The target is antibiotic biosynthesis monooxygenase.

Target sequence: MKKLGLLITVKAKKEKGDDVKAFLSNAVNLAREEKETITWYSFQIDESTFGIFDTFEDESGREAHLNGKIAKELMENAPELLAEEPSIKKIDVMSSK

Starting antibody Fv, numbered sequentially along each chain: VH: EVQLLESGGGLVQPGGSLRLSCAASGFTFSRFAMSWVRQAPGKGLEWVSAIGSMGTEIYYADSVKGRFTISRDNSKNTLYLQMNSLRAEDTAVYYCAKGKNLRYKPDFWGQGTLVTVSS VL: DIQMTQSPSSLSASVGDRVTITCRASQSIGHDLNWYQQKPGKAPKLLIYAASLLESGVPSRFSGSGSGTDFTLTISSLQPEDFATYYCQQDETFPLTFGQGTKVEIK

Here is the predicted structure of the unmutated complex.
């Protein structure tokens, strides 16, 4: 029953916030194609800080996501859009509804 | 085909300096974190330093902190290690290693370059 | 720092034997454990990542198991080309740390 998660946080370059927002808003289409990703959320914390929270049944699904199309496209766009490397935290989901 | 080629090793006296380079090809260098890992003759592997794909996250082992500087030039697909104030215990083969996407875990290693610190 | 302890430090085995190498972390690392093979004079090669996932191109006789603090690499039927030193390595937190190595010799 224990689910695994990822918390990914990104910092947009100055004046690139809207571009990062657009990228993450559209990334849900790729997430829907990921059969092993159970839930997927993108979010905005402030003008320049955004993130992704997603969940998986097991380590295999989480590793597949880290090597997947969203990760690839995020890193491809990072030099133009992001001020620094994405922060990635592995999560043990304690409870959910 | 992923390729990593280290260079810049050699014989140096204690207190001296060397700069190691690692030329990368066969993958999009700017998408991956990179590491230096060393192996003293007849000994095990010791992680030395890592750098994020954009060069803004940087980590060092305590044994080299303040003496070594990791850097990268994504326009040249090259990883560097500037080694200053070298000591005899820094003698090792130095490996360049590529991280997995969004991760620092080495998934491919170069063949290494030997650094010998001796009077 | 997370210290990684491998056991045994060396072993001798015959072709066809089942070989087991263990690795213990000084604190929980979840599944953040990798196994590397290093042949004499060569660079290390990734075999297993995330404790149990087989790297592409690695023979299926290699398998990994465990989580938390105790991990195992198994070679189900040892082959002549498996003569090497094996290292575990945690990537849960910096500094990244390796076990001291296990040398496997073919009788």
């Amino acid at each position: 029953m224990k689910k695994l998660g990822l918390l990914i946080t990104v910092k947009a370059k100055k004046e690139k916030g809207d571009d990062v927002k657009a990228f993450l808003s559209n990334a849900v289409n790729l997430a829907r194609e990921e059969k092993e990703t159970i839930t997927w959320y993108s979010f905005q914390i402030d003008e320049s800080t955004f993130g992704i929270f997603d969940t998986f049944e097991d380590e295999s699904g989480r590793e597949a996501h880290l090597n997947g199309k969203i990760a690839k496209e995020l890193m491809e766009n990072a030099p133009e859009l992001l001020a620094e490397e994405p922060s990635i935290k592995k999560i043990d989901v304690m409870s959910s509804k | 085909e992923v390729q990593l080629l280290e260079s810049g090793g050699g014989l140096v006296q204690p207190g001296g300096s060397l700069r190691l380079s690692c030329a990368a090809s066969g993958f999009t260098f700017s998408r991956f974190a990179m590491s230096w890992v060393r192996q003293a003759p007849g000994k095990g592997l010791e992680w030395v330093s890592a750098i994020g794909s954009m060069g803004t996250e940087i980590y060092y082992a305590d044994s080299v902190k303040g003496r070594f500087t990791i850097s990268r030039d994504n326009s040249k697909n090259t990883l560097y290690l500037q080694m200053n104030s070298l000591r005899a215990e820094d003698t090792a083969v130095y490996y360049c290693a590529k991280g997995k996407n969004l991760r620092y875990k080495p998934d491919f290693w170069g063949q290494g370059t030997l650094v010998t610190v001796s009077s | 720092d997370i210290q990684m302890t491998q056991s045994p430090s060396s072993l001798s085995a015959s072709v066809g034997d089942r070989v087991t190498i263990t690795c213990r972390a000084s604190q929980s690392i979840g599944h953040d454990l990798n196994w590397y093979q290093q042949k004499p004079g060569k660079a290390p090669k990734l075999l297993i990542y995330a404790a149990s996932l087989l790297e592409s191109g690695v023979p299926s006789r290699f398998s990994g198991s465990g989580s938390g603090t105790d991990f195992t690499l198994t070679i189900s039927s040892l082959q002549p080309e498996d003569f090497a030193t094996y290292y575990c390595q945690q990537d849960e937190t910096f500094p990244l740390t390796f076990g001291q190595g296990t040398k496997v010799e073919i009788k």

All structures and binding effects described here are computed predictions, not measurements.

## Mutant 1: heavy R31L/R103D

Predicted binding strength for heavy R31L/R103D seems level with the template, which for now is the starting design. In CDR-H1, Leu31 still lies against target Met75 and Glu76 but gives up the arginine's salt bridge to Glu76. In CDR-H3, Asp103 trades one like-charge neighbor, target Lys90, for another, target Glu63. Light His31 also gains a hydrogen bond to target Glu59. Gains and losses may cancel, and neither mutation is kept.

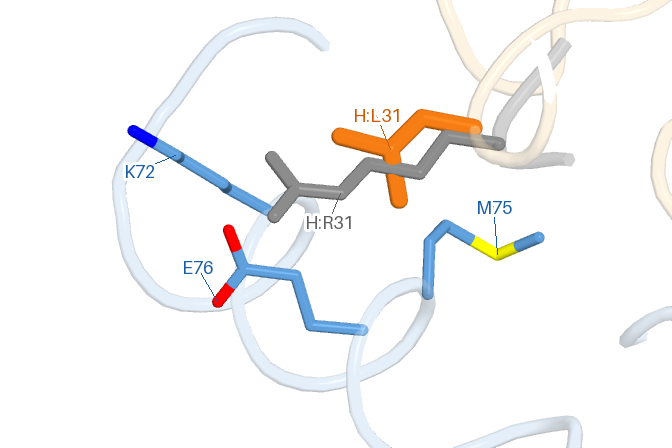
Heavy R31L beside target Lys72, Met75 and Glu76, with the old side chain gray, the new one orange and target residues blue. Dashes in these pictures mark polar contacts in a single prediction; a bond that most other predictions lack is treated as absent in the text.

## Mutant 2: heavy M54E/light D32G

Here is the prediction for heavy M54E/light D32G: binding is sharply down. The mutant has no reliable docked position, so we reason from the template's contacts. Heavy Met54, in CDR-H2, rests against target Ala78, Leu82, Glu84 and Glu85, a partly nonpolar, partly acidic patch that should suit glutamate poorly. Glycine at light 32, in CDR-L1, removes a salt bridge to target Lys90. Either could account for the drop, and the template stays.

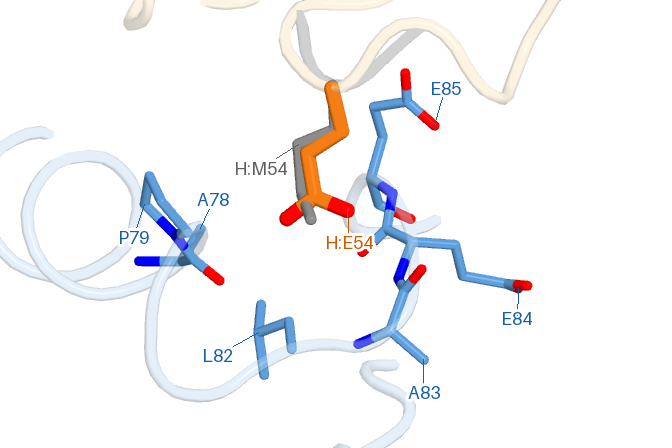
Heavy M54E laid onto the template's pose, near target Ala78, Leu82, Glu84 and Glu85.

## Mutant 3: heavy G55L/T56D

The model suggests that heavy G55L/T56D leaves affinity far lower than before. No dependable complex emerges. In the template, both CDR-H2 residues hydrogen-bond to target Glu85 through their backbones, and Thr56 adds a side-chain bond. Leucine may distort a turn that relies on glycine's flexibility, while aspartate would bring negative charge up to the glutamate. Both mutations are dropped.

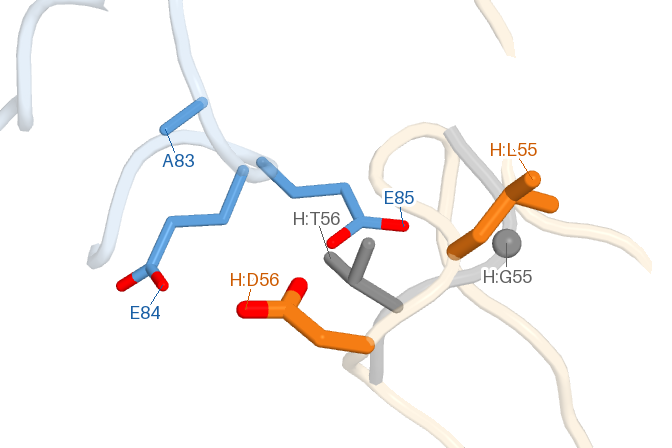
Heavy G55L/T56D laid onto the template's pose, near target Ala83, Glu84 and Glu85.

## Mutant 4: light D32N

The light D32N change greatly decreases the antibody's predicted affinity. Asparagine is nearly the same shape as aspartate but is neutral, so it cannot keep the salt bridge to target Lys90, and the model no longer places the antibody with confidence. Because this mutation stands alone, it points to the charge at light 32 as important. Losing that charge could also be enough to explain mutant 2. Asp32 stays.

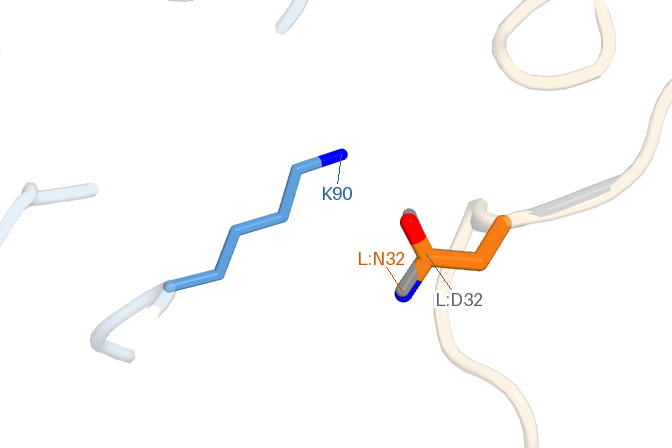
Light D32N laid onto the template's pose, beside target Lys90.

## Mutant 5: heavy G55F/light L53H

Predicted binding for heavy G55F/light L53H seems much weaker than for the template. The docking is uncertain. Phenylalanine replaces the glycine whose backbone binds target Glu85, and a more polar histidine replaces the CDR-L2 leucine lying against target Ser60 and Glu63. Together with mutant 3, this hints that heavy 55 tolerates bulk poorly, although a second mutation clouds both cases. The template is unchanged.

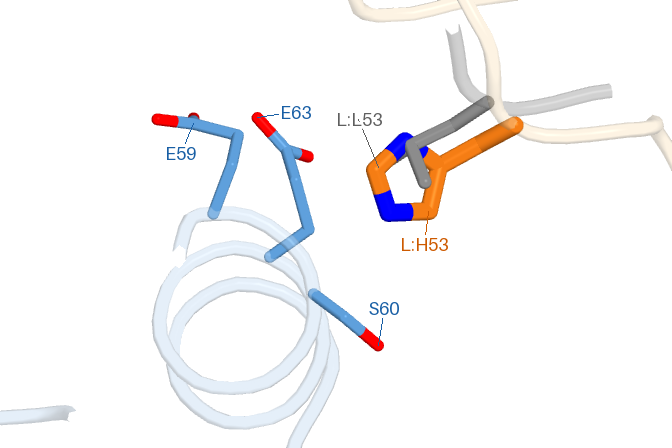
Light L53H near target Glu59, Ser60 and Glu63.

## Mutant 6: light D32W/A50H

For light D32W/A50H, the computed call is a steep fall in binding. The model finds no convincing arrangement of the partners. Tryptophan removes the salt bridge to target Lys90, which mutant 4 suggests is costly enough alone. Histidine may also crowd the spot where little Ala50, in CDR-L2, meets target Glu59 and Glu63, but its effect cannot be separated. Neither is carried forward.

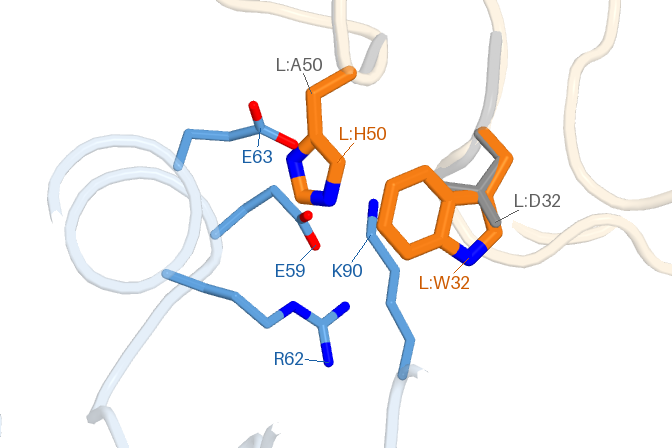
Light D32W/A50H laid onto the template's pose, near target Glu59, Arg62, Glu63 and Lys90.

## Mutant 7: heavy R31K/L102F

The model suggests that heavy R31K/L102F leaves affinity about where it was. Lys31 preserves the salt bridge to target Glu76 but loses touch with Met75. In CDR-H3, Leu102 sits among target Leu66, Ala71, Met75 and Ile88, and of this nonpolar group phenylalanine retains Met75 and Ile88. A new hydrogen bond from heavy Asn101 to target Asn67 may offset the lost packing. The template stays.

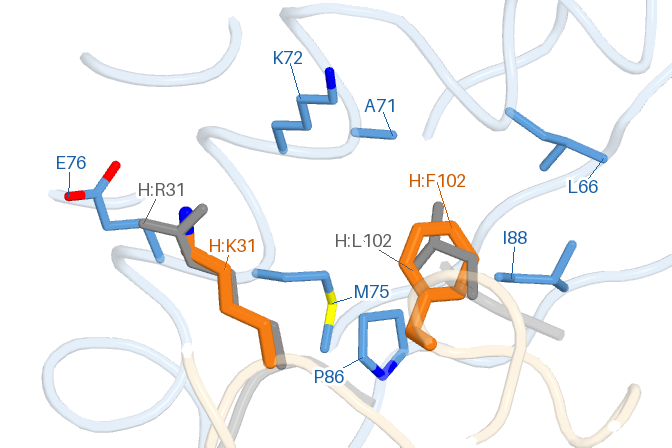
Heavy R31K/L102F near target Leu66, Ala71, Met75, Glu76 and Ile88.

## Mutant 8: heavy L102V/light L53K

The heavy L102V/light L53K pair is predicted to cut affinity severely. No trustworthy pose remains. Valine is shorter than leucine and may not reach far enough into the nonpolar patch around target Leu66 and Ile88. Lysine at light 53 might look attractive beside target Glu63, but it could sacrifice the leucine's close fit there. We cannot apportion the loss, and both leucines stay.

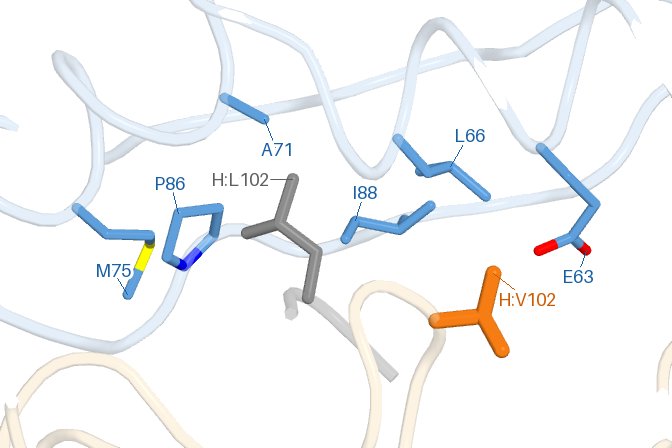
Heavy L102V laid onto the template's pose, near target Leu66, Ala71, Met75 and Ile88.

## Mutant 9: heavy R103M

Predicted binding strength for heavy R103M seems higher than for the template. Arg103 holds a positive charge near target Lys90, whereas methionine is neutral and only grazes target Leu66, Ile88 and Lys90. Light His31 again gains its hydrogen bond to target Glu59. With so little new packing, relief of repulsion is a likely explanation. It also fits mutant 1, where aspartate merely exchanged one repulsion for another. This mutant becomes the template.

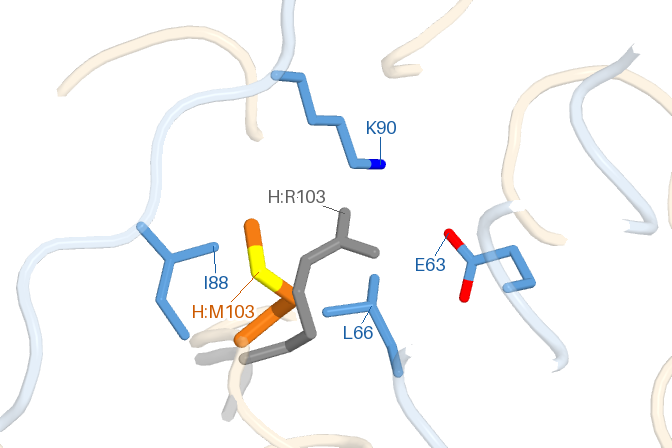
Heavy R103M among target Glu63, Leu66, Ile88 and Lys90.

## Mutant 10: heavy G52Q/light Y49E

Here is the prediction for heavy G52Q/light Y49E: binding is down. Gln52, in CDR-H2, presses against target Glu85, which glycine only brushed. Meanwhile heavy Ser53 loses its backbone hydrogen bond to Glu85, heavy Glu57 loses its packing there, and heavy Leu102 leaves target Ala71. In the light framework, Glu49 replaces a tyrosine resting on target Glu63 with a like charge. A new salt bridge from heavy Lys105 to target Glu63 apparently cannot compensate, and the template is retained.

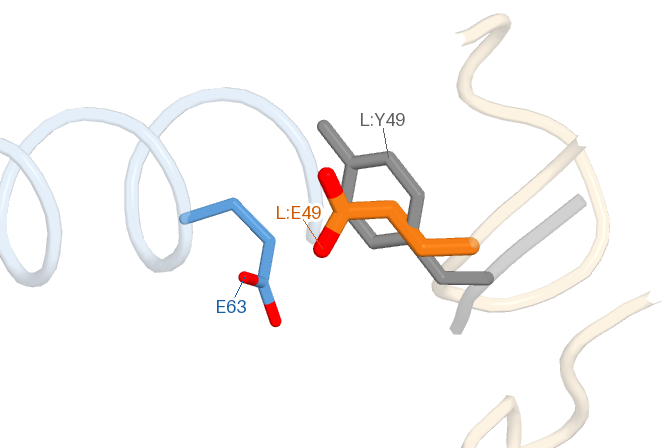
Light Y49E beside target Glu63.

## Mutant 11: heavy M54L/E57R

The model suggests that heavy M54L/E57R leaves affinity higher than before. Leu54 keeps the methionine's contacts, including the backbone hydrogen bond to target Glu85, and adds target Pro79. Arg57, also in CDR-H2, preserves the glutamate's contacts with Glu85, adds a hydrogen bond to that residue's backbone, and forms a salt bridge with target Glu84. Heavy Met103 also settles against target Ile88. A positive charge plausibly suits this acidic loop, but the leucine may contribute too. Both mutations join the template.

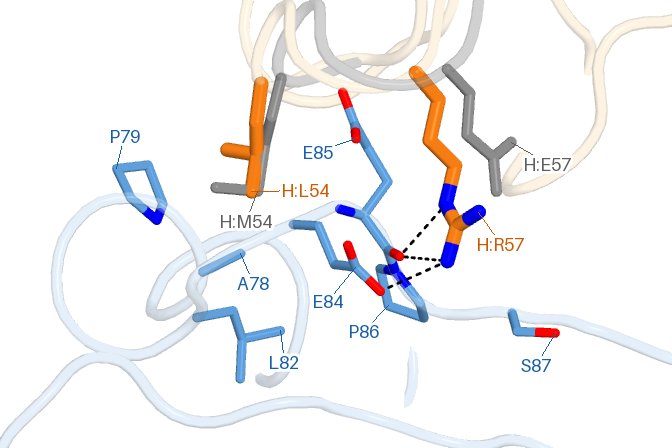
Heavy M54L/E57R near target Ala78, Pro79, Leu82, Glu84 and Glu85.

## Mutant 12: heavy N101L/M103Q

The heavy N101L/M103Q change increases predicted affinity. Where Asn101 touched target Leu66 and Asn67, Leu101 lies along target Ala71, Lys72 and Met75, a helical surface that can accommodate a nonpolar side chain. Gln103 gives up the methionine's contact with target Ile88, but meets Leu66 and hydrogen-bonds to Glu63 while remaining uncharged. Between them, heavy Leu102 gains target Pro86. The improvement belongs to the pair, and this mutant becomes the template.

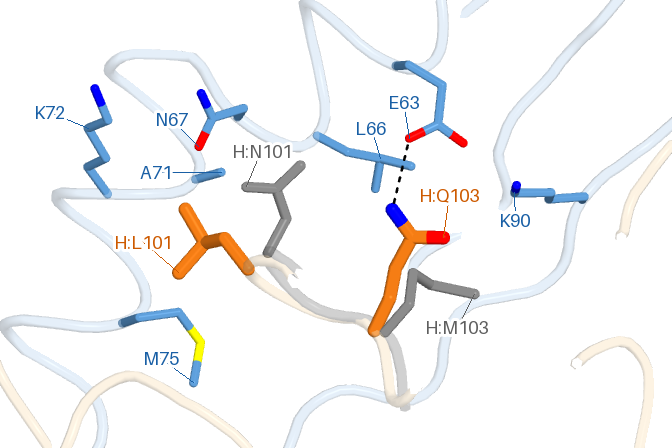
Heavy N101L/M103Q near target Glu63, Leu66, Asn67, Ala71, Lys72 and Met75.

## Mutant 13: heavy R31H/light G30N

Predicted binding for heavy R31H/light G30N seems level with the template. Heavy His31 stays against target Met75 and Glu76, with a hydrogen bond to Glu76 in place of the salt bridge. Light Asn30, in CDR-L1, just skims target Asp92, where glycine made no steady contact, and heavy Leu101 picks up target Asn67. Alongside mutants 1 and 7, this suggests that heavy 31 is forgiving. Neither mutation is kept.

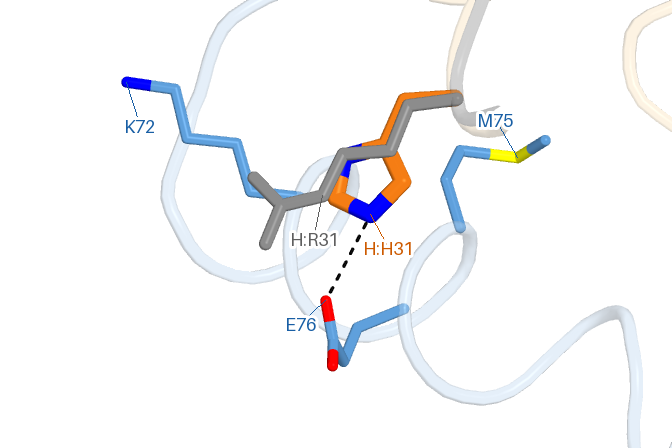
Heavy R31H beside target Lys72, Met75 and Glu76.

## Mutant 14: heavy S53R/L54V

For heavy S53R/L54V, the computed call is that binding is far down. The model cannot settle on a complex. Both template residues bind target Glu85 through their backbones, so a long arginine could disturb the loop despite its complementary charge. Valine, which branches close to the backbone, may also lose the leucine's reach toward target Ala78, Pro79 and Leu82. The template stays.

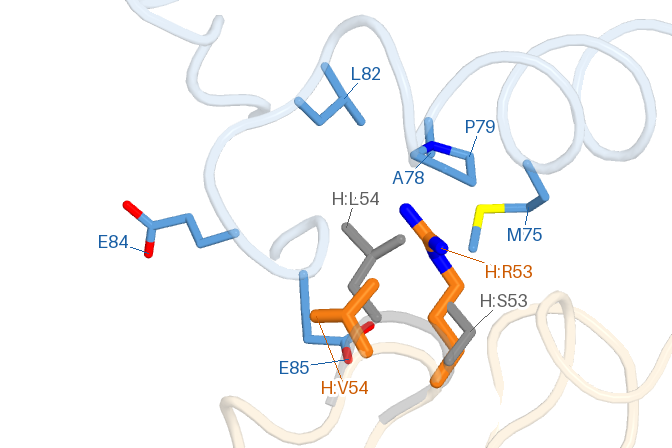
Heavy S53R/L54V laid onto the template's pose, near target Ala78, Pro79, Leu82, Glu84 and Glu85.

## Mutant 15: heavy G52H

The model suggests that heavy G52H leaves affinity much lower than before. Histidine makes fuller contact with target Glu85 than glycine does, yet heavy Ser53 loses its backbone hydrogen bond to Glu85 and heavy Thr56 comes away from target Glu84. Heavy Gln103 gains a hydrogen bond to target Lys90, apparently to little benefit. The same Ser53 bond disappeared in mutant 10, suggesting that bulk at heavy 52 spoils the loop's fit around Glu85. Gly52 stays.

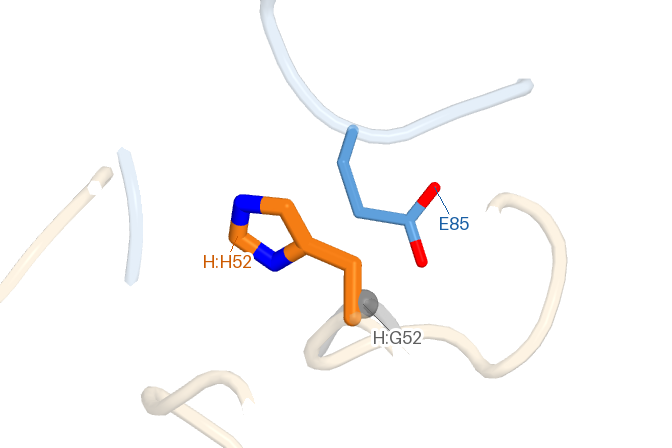
Heavy G52H beside target Glu85.

## Mutant 16: heavy S53K/T56F

The heavy S53K/T56F change is expected to decrease affinity greatly. Its placement on the target is unreliable. Phenylalanine lacks the hydroxyl with which Thr56 binds target Glu85, and may be too large to lie against target Glu84. Lysine, like the arginine in mutant 14, puts a long side chain where a small serine sat. Either could disrupt CDR-H2, and neither is kept.

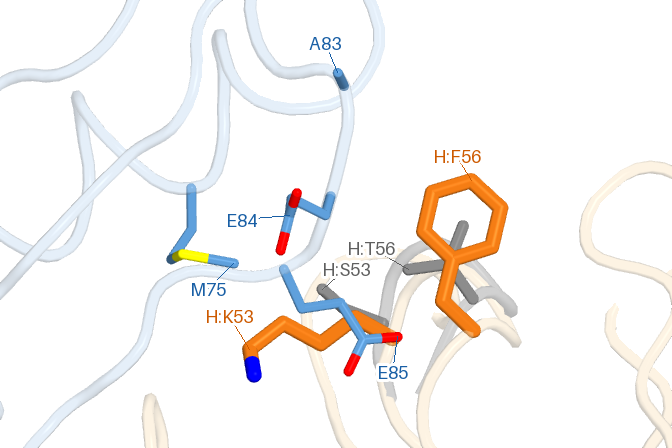
Heavy S53K/T56F laid onto the template's pose, near target Ala83, Glu84 and Glu85.

## What the target wants

The best design overall is mutant 12, which carries heavy M54L/E57R/N101L/R103Q relative to the start. Its modelled interface is confident, and its predicted binding is far stronger than the starting design's.

Final sequence: VH: EVQLLESGGGLVQPGGSLRLSCAASGFTFSRFAMSWVRQAPGKGLEWVSAIGSLGTRIYYADSVKGRFTISRDNSKNTLYLQMNSLRAEDTAVYYCAKGKLLQYKPDFWGQGTLVTVSS VL: DIQMTQSPSSLSASVGDRVTITCRASQSIGHDLNWYQQKPGKAPKLLIYAASLLESGVPSRFSGSGSGTDFTLTISSLQPEDFATYYCQQDETFPLTFGQGTKVEIK

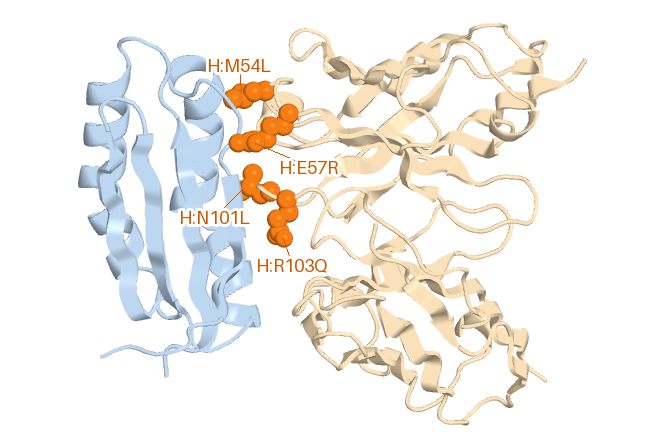
The whole final complex, with the target pale blue, the antibody pale orange and side chains that differ from the start as orange spheres.

The predictions favor a CDR-H2 loop that holds target Glu85 with backbone hydrogen bonds from heavy 53 through 57. That means small residues at heavy 52, 53 and 55 and a hydroxyl at 56. They also favor nonpolar Leu54 paired with positive Arg57, which reaches target Glu84. Bulk at heavy 52 is best avoided, and probably at 53, 55 and 56 too, although those positions were only changed in pairs.

In CDR-H3, the predictions favor leucines at heavy 101 and 102 against the surface around target Ala71, Met75 and Ile88. Phenylalanine seems tolerable at 102, while valine is suspect. Heavy 103 lies between target Glu63 and Lys90, where either charge meets its like, so a neutral side chain such as glutamine is preferred. Heavy 31, beside target Met75 and Glu76, appears to accept varied chemistry.

On the light chain, the predictions strongly favor keeping negative Asp32 opposite target Lys90. With less certainty, they favor leaving Tyr49, Ala50 and Leu53 against the target helix bearing Glu63, and keeping negative charge away from that glutamate.